# Mutating a minibinder against a DUF3303 domain-containing protein

The target is a DUF3303 domain-containing protein from Pseudonocardia.

Target sequence: MLWYCRYKWHSHTTVDALRTRILEQDAAGTNHPERIRGWYDLAGGGAGFMLIDTDEPRELTDMLQPYMDLLTWDVHAVYEQPSYEAIVESFRQRATAE

Starting binder: SGEYYLLRKTEELDSGDTVEVVIIYEYDEDEDKYTYVAYGASSDNYSIAVEEAKDMTFEELLDLMEAVMEELKAQ

A model of the two together, with the target as the first chain:
């Protein structure tokens, strides 16, 4: 199952604090980098989102909760569409069938 | 609110770097309406997110994906 995990930094969260936490959780084995399908930071900083692929709710909790003093999470299940090329081809087929 | 969806496009640059764009959107079946929620764009060396709540047609979402991909390739 794919999860859209939006985050926003708390007002006092710093780059150094977040980087240090990431290293600590990597050493603890709770980051599960193999589950991360994407990680996108807002261009101005202070927010972004991750795409996490897991069927285990405990694993998602382990990945996100260690950061809740630094970040606020907003989490949604998401359905990945077929590739862009496949969608465009599907549209062409629907247009010719009409 | 409706279901959340992800659309992904990946391309390889002449440099050998891979670039990728993902668009997150919400679809309302009752109104047949798409709401753009966010995109993420990345290469081997960096990633960025842009967030916005904006009603779009699906064709406009595809146009957004193309525009973001072109901008990313120009860097």
């Amino acid at each position: 199952m794919l999860w859209y995990c939006r985050y926003k930094w708390h007002s006092h969260t710093t780059v150094d604090a977040l980087r240090t936490r990431i290293l600590e959780q990597d050493a603890a084995g709770t980051n599960h980098p193999e589950r991360i399908r994407g990680w996108y930071d807002l261009a101005g900083g202070g927010a972004g989102f991750m795409l996490i692929d897991t069927d285990e709710p405990r694993e998602l909790t382990d990945m996100l909760q260690p950061y809740m003093d630094l970040l606020t999470w907003d989490v949604h299940a998401v359905y990945e569409q077929p590739s862009y090329e496949a969608i465009v081809e599907s549209f062409r087929q629907r247009a010719t069938a009409e | 609110s409706g279901e959340y969806y992800l659309l992904r496009k990946t391309e390889e640059l002449d440099s050998g770097d891979t670039v990728e764009v993902v668009i997150i959107y919400e679809y309302d079946e009752d109104e047949d309406k798409y709401t753009y929620v966010a995109y993420g764009a990345s290469s081997d060396n960096y990633s960025i997110a842009v967030e916005e709540a904006k009603d779009m047609t699906f064709e406009e979402l595809l146009d957004l994906m193309e525009a973001v991909m072109e901008e990313l390739k120009a860097q």

All structures and binding outcomes here are computed, not measured.

## Strand 1 near the target's Q81

Q: Binder L7, in strand 1, grazes target Q81, P82, Y84 and I87. Would L7N be predicted to bind less well than the starting design?

A: Yes, less well. Asparagine no longer reaches Y84, and binder K9 loses its salt bridge to target E85. A polar group probably suits these partly hydrophobic surroundings poorly.

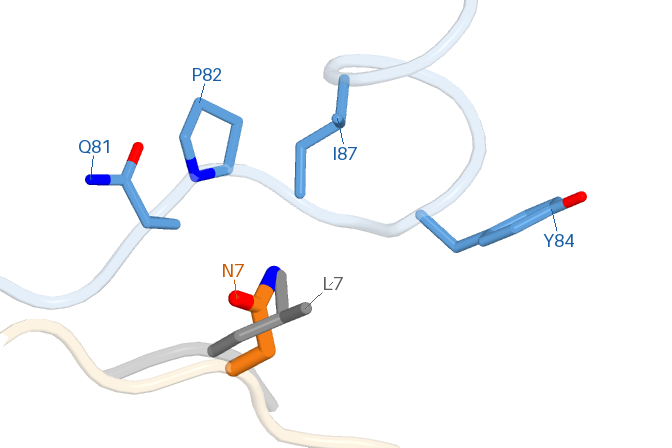
L7N with target Q81, P82, Y84 and I87, showing the old side chain in gray, the new in orange and the target in blue. These views use one predicted model apiece and draw its polar contacts as dashes; a bond that most other predictions lack is treated as absent in the text.

Q: Assume L7K replaces that same lightly touching leucine. Is binding predicted to drop?

A: Yes, it drops. Lysine rests against target Q81, but binder K9 no longer lies against target Y84. Both polar replacements suggest that leucine's hydrophobicity matters, so L7 stays.

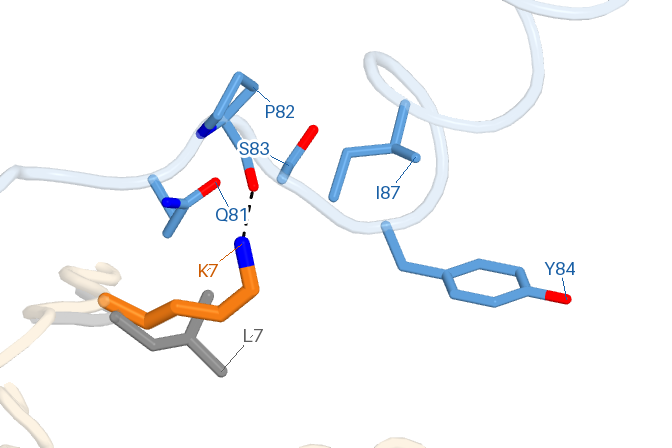
L7K with target Q81, P82, Y84 and I87.

## Across the sheet and helix

Q: Binder V50, in strand 4, just brushes target L42. After V50F, does predicted binding go down?

A: No, it goes up, and V50F enters the running best. Phenylalanine also only brushes L42, while binder S47 slips off target Y40. These contacts do not explain the gain.

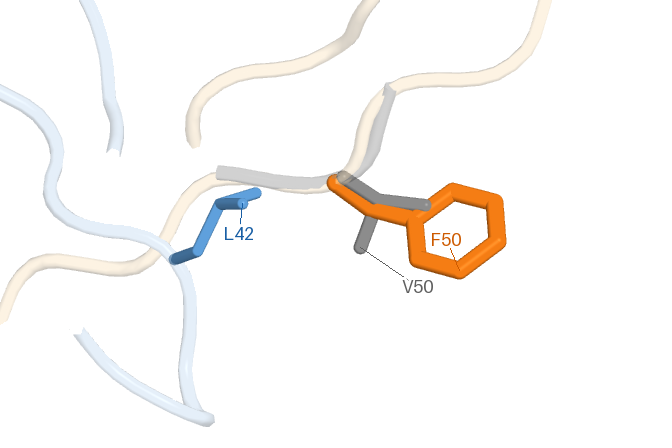
V50F with target L42.

Q: Binder E20, in strand 2, now makes only glancing contact with target Y40. Could E20P boost predicted affinity?

A: No, it likely reduces it sharply. Proline has no lasting target contact, and binder I24 leaves target F49. With its constrained backbone and missing amide hydrogen, proline may distort the strand.

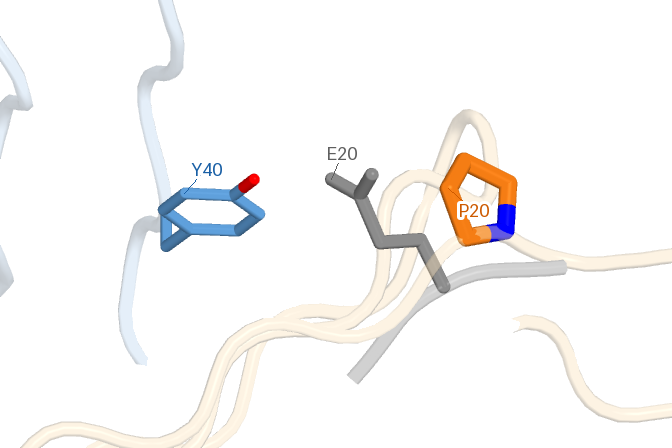
E20P with target Y40.

Q: Binder F58, in the helix, nestles against target I87 and F91. Would F58M strengthen the modelled grip?

A: No, it stays roughly where it was, and F58 is retained. Methionine keeps F91 but gives up I87, and binder K9's salt bridge disappears. A flexible hydrophobic chain seems an adequate substitute for the ring.

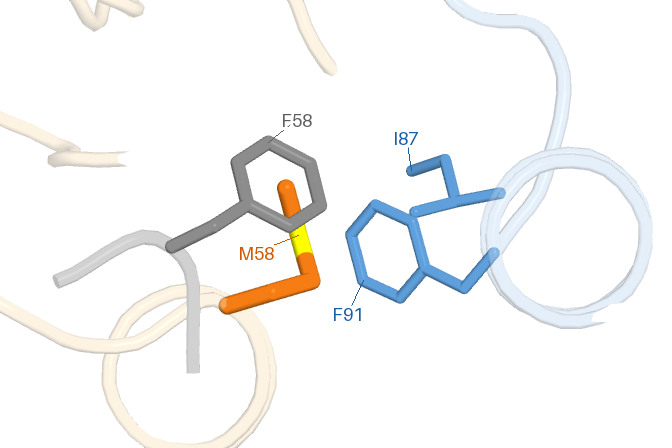
F58M with target I87 and F91.

Q: Binder I48, in strand 4, leans on target A43. How is predicted binding affected by I48M?

A: Hardly at all, so I48 stays. Methionine skims target L42 instead. Binder L62 gains contact with target F91 while binder V22 loses target L51, changes that may offset each other.

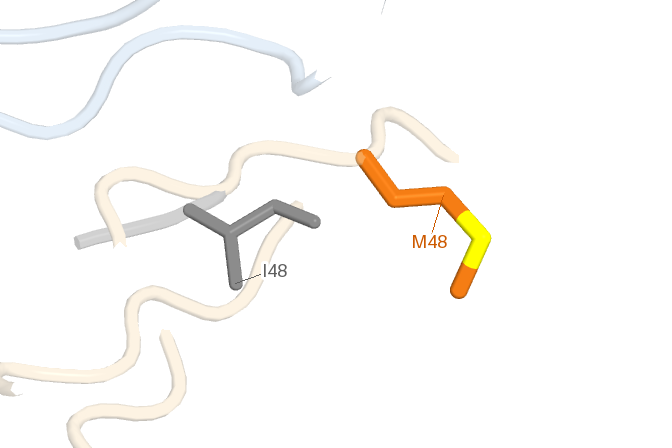
I48M with the old binder overlaid on the new pose and no target residue near enough to draw.

Q: Binder A41, in strand 3, lightly touches target Y40. Would A41Y be expected to bind less well than the running best?

A: Yes, less well. Tyrosine touches Y40 just as lightly, although binder S47 regains its contact there. The contacts offer no clear reason for the loss.

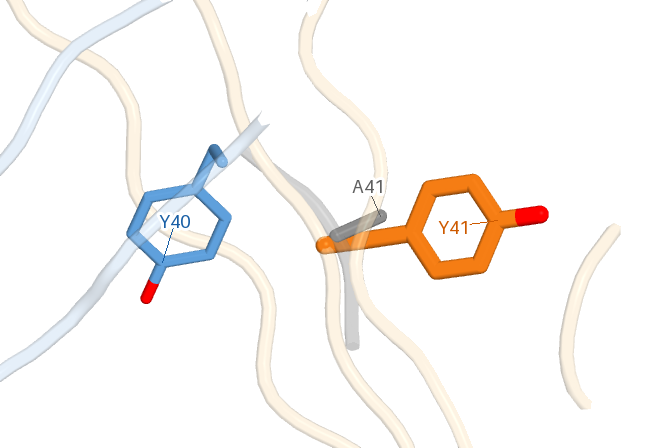
A41Y with target Y40.

## Strand 4 along the target's W39 to A43

Q: Binder A49 sits against target Y40, D41, L42 and F49, with a backbone hydrogen bond to D41. Assume A49G is introduced. Is binding predicted to drop?

A: No, it is predicted to rise, and A49G joins V50F in the running best. Glycine gives up the packing but bonds through its backbone to both D41 and target A43. Binder R8 also gains a backbone bond to target Y84. Removing the methyl group plausibly lets the main chains settle closer.

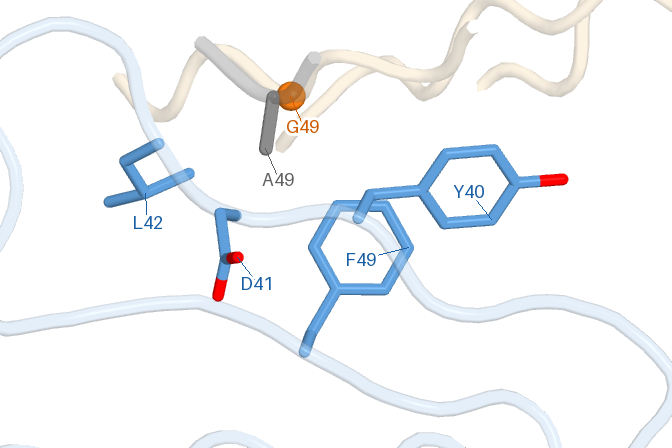
A49G with target Y40, D41, L42 and F49.

Q: Binder S47 hydrogen-bonds to the backbone of target W39 and lies against target Y40. After S47L, does predicted binding go down?

A: Yes, steeply. Leucine meets target Y40, D41 and L42 and forms a backbone bond with D41, but the W39 bond is gone. Binder I48 leaves target A43, and binder F50 now meets target R6 and A47. Swapping a small hydroxyl for hydrophobic bulk appears to push the strand out of register.

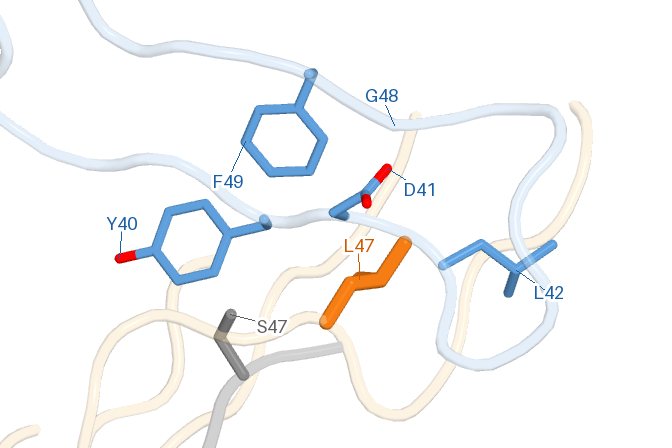
S47L with target Y40, D41, L42 and F49, the old binder overlaid on the new pose.

Q: Binder G49 bonds to the backbones of target D41 and A43. Could G49L boost predicted affinity?

A: No, it likely reduces it greatly. Leucine ends up against target R6 without either backbone bond, and binder S47 loses target W39. Glycine outperforms both alanine and leucine, suggesting there is little room for a side chain.

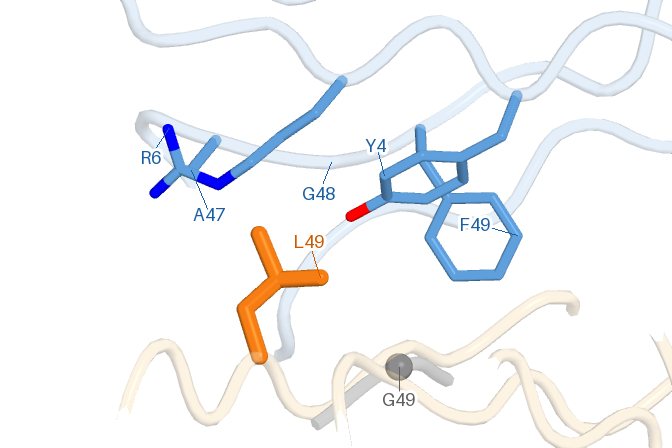
G49L with target Y4, R6 and F49, the old binder overlaid on the new pose.

## Charged contacts and strand 2

Q: Binder K9, in strand 1, lies along target Y84 and forms a salt bridge with target E85. Would K9F strengthen the modelled grip?

A: No, it weakens it severely. The complex has no reliable predicted arrangement, so new contacts cannot be read. Lysine offers a hydrocarbon stem to the ring and a positive tip to the acid, a combination phenylalanine presumably cannot replace.

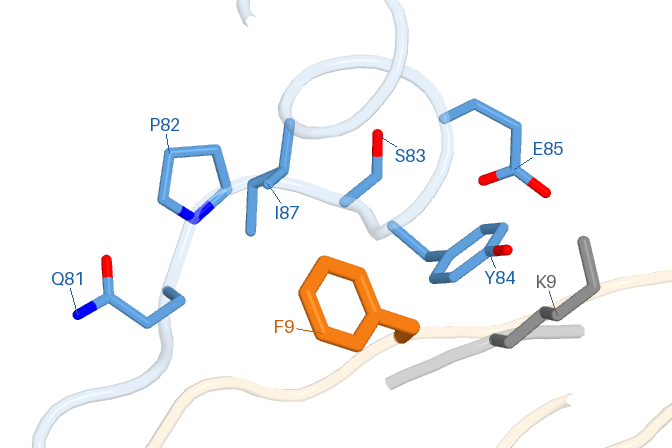
K9F with target Y84 and E85, the variant overlaid on the earlier design's pose.

Q: Binder E51, in strand 4, contacts target R6 and L42, forming a salt bridge with R6. How is predicted binding affected by E51P?

A: Negatively. Proline holds no steady contact, and binder I48 and G49 both let go of target A43. Losing the charge pair is a likely cause, perhaps compounded by backbone strain.

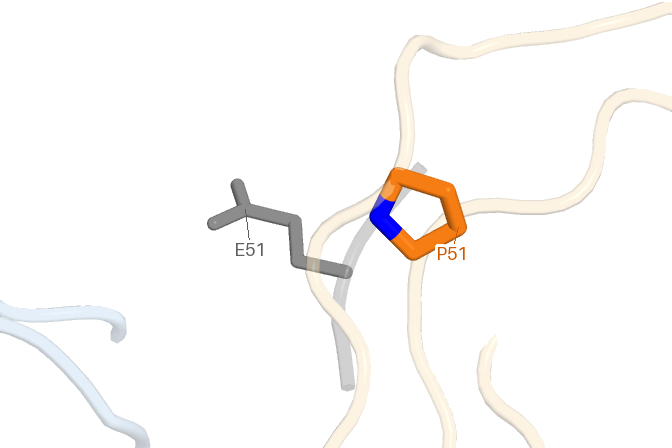
E51P with the old binder overlaid on the new pose and no target residue near enough to draw.

Q: Binder I24, in strand 2, presses against target Y4. Would I24S be predicted to bind less well than the running best?

A: Yes, less well. Serine still meets that tyrosine, but binder V37 no longer does. A small polar side chain probably supports this hydrophobic cluster poorly.

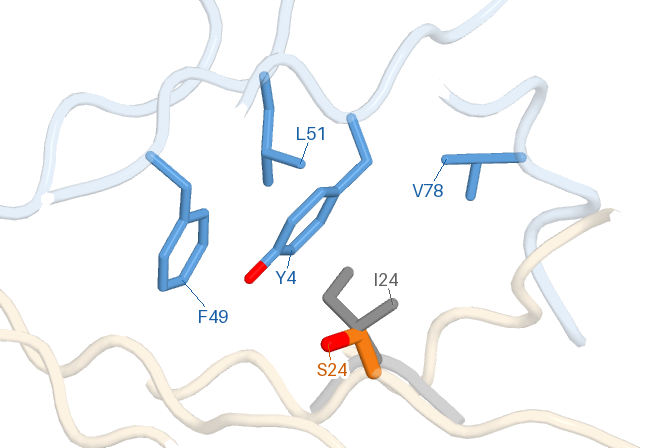
I24S with target Y4, F49, L51 and V78.

Q: Neighboring binder Y25 rests against target Q81 and hydrogen-bonds to it. Assume Y25N is introduced. Is binding predicted to drop?

A: Yes, by a large margin. Asparagine only grazes Q81, and binder K9 loses its salt bridge with target E85. Although asparagine can form hydrogen bonds, it seems to lack the reach and broad surface needed here.

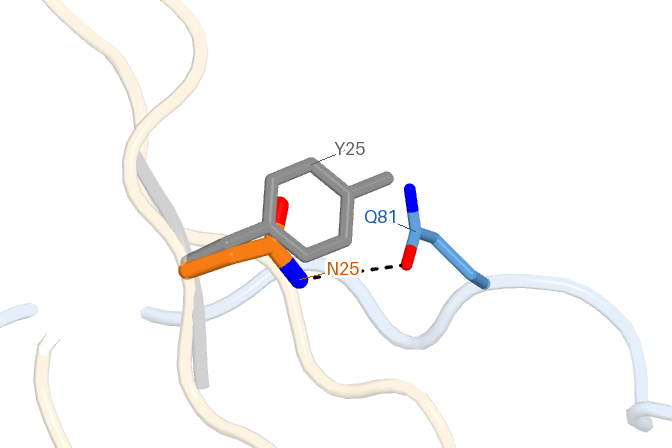
Y25N with target Q81.

Q: Binder E51 still touches target L42 and pairs with target R6. After E51R, does predicted binding go down?

A: Yes, it goes down. Arginine finds no stable partner, and elsewhere binder E11 comes close to the like-charged target E85. Repulsion from R6 may contribute, but proline and arginine both remove the salt bridge, which suggests the acid itself matters.

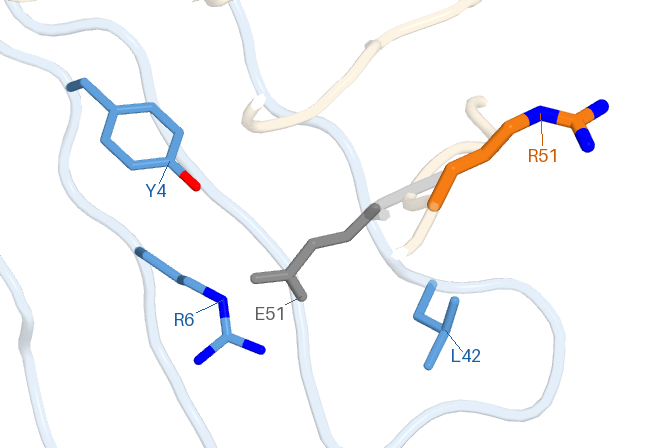
E51R with target Y4, R6 and L42.

## Near the target's A43 and F49

Q: Binder I48 remains against target A43. Could I48K boost predicted affinity?

A: No, it likely stays level, and I48 is kept. Lysine brushes target Y40 and D41, while binder G49 loses its backbone bond to A43. With methionine also neutral, this position appears tolerant.

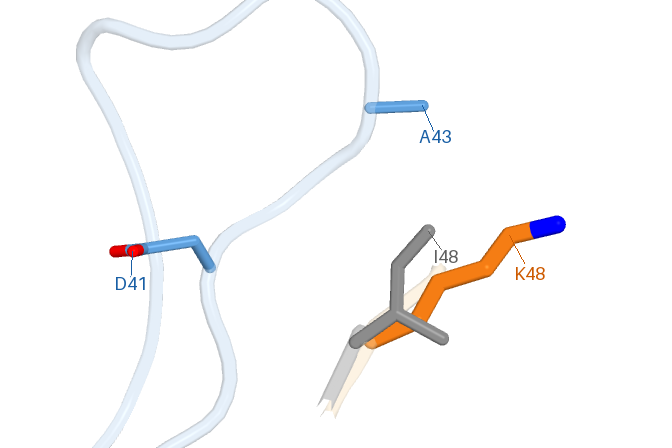
I48K with target D41 and A43.

Q: Binder Y39, in strand 3, makes faint contact with target F49. Would Y39L strengthen the modelled grip?

A: Yes, it strengthens it, and Y39L is carried forward. Leucine's contact with F49 is just as faint, and binder V22 loses target L51. The contacts leave this improvement unexplained.

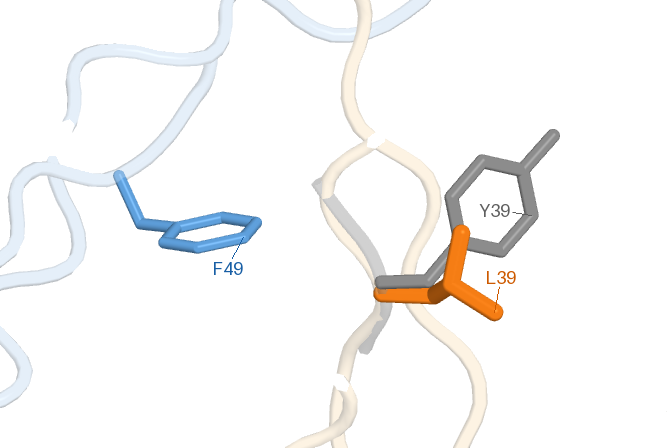
Y39L with target F49.

## What this target wants

The best design overall combines V50F, A49G and Y39L. Its modelled interface is confident, and it is predicted to bind far better than the start.

Final binder: SGEYYLLRKTEELDSGDTVEVVIIYEYDEDEDKYTYVALGASSDNYSIGFEEAKDMTFEELLDLMEAVMEELKAQ

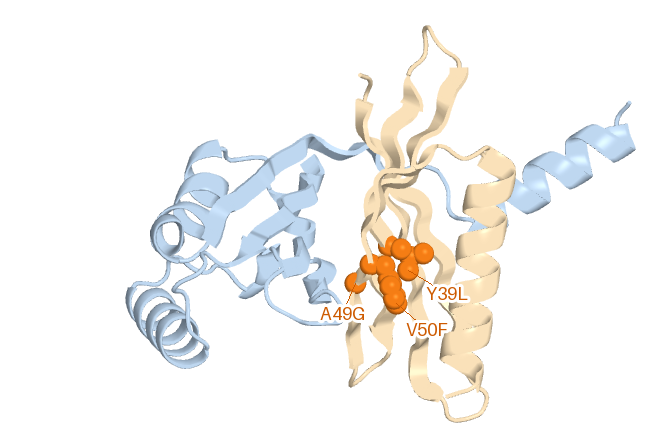
The final complex, with the target pale blue, the binder pale orange and the side chains that differ from the start as orange spheres.

The predictions favor backbone pairing along two binder strands. In strand 1, binder Y4, L6 and R8 bond to target Y79, Q81 and Y84, though those binder positions were never varied. In strand 4, they favor glycine at 49, bonded to target D41, and a small serine at 47, bonded to target W39.

They also favor complementary charges: binder K9 facing target E85 and binder E51 facing target R6, alongside the untested pairing of binder R8 with target E80.

Elsewhere on the binder, the preferred side chains are leucine at 7, isoleucine at 24 against target Y4 and F49, and tyrosine at 25, which meets target Q81 in an earlier model. Phenylalanine or methionine serves at 58 against target F91, and position 48 is forgiving. F50 and L39 are favored for reasons the contacts do not reveal.

The predictions argue against added bulk at binder positions 41, 47 and 49, polar replacements at 7 and 24, a shorter side chain at 25, proline at 20 or 51, and removing or reversing the native charge at 51 or removing it at 9.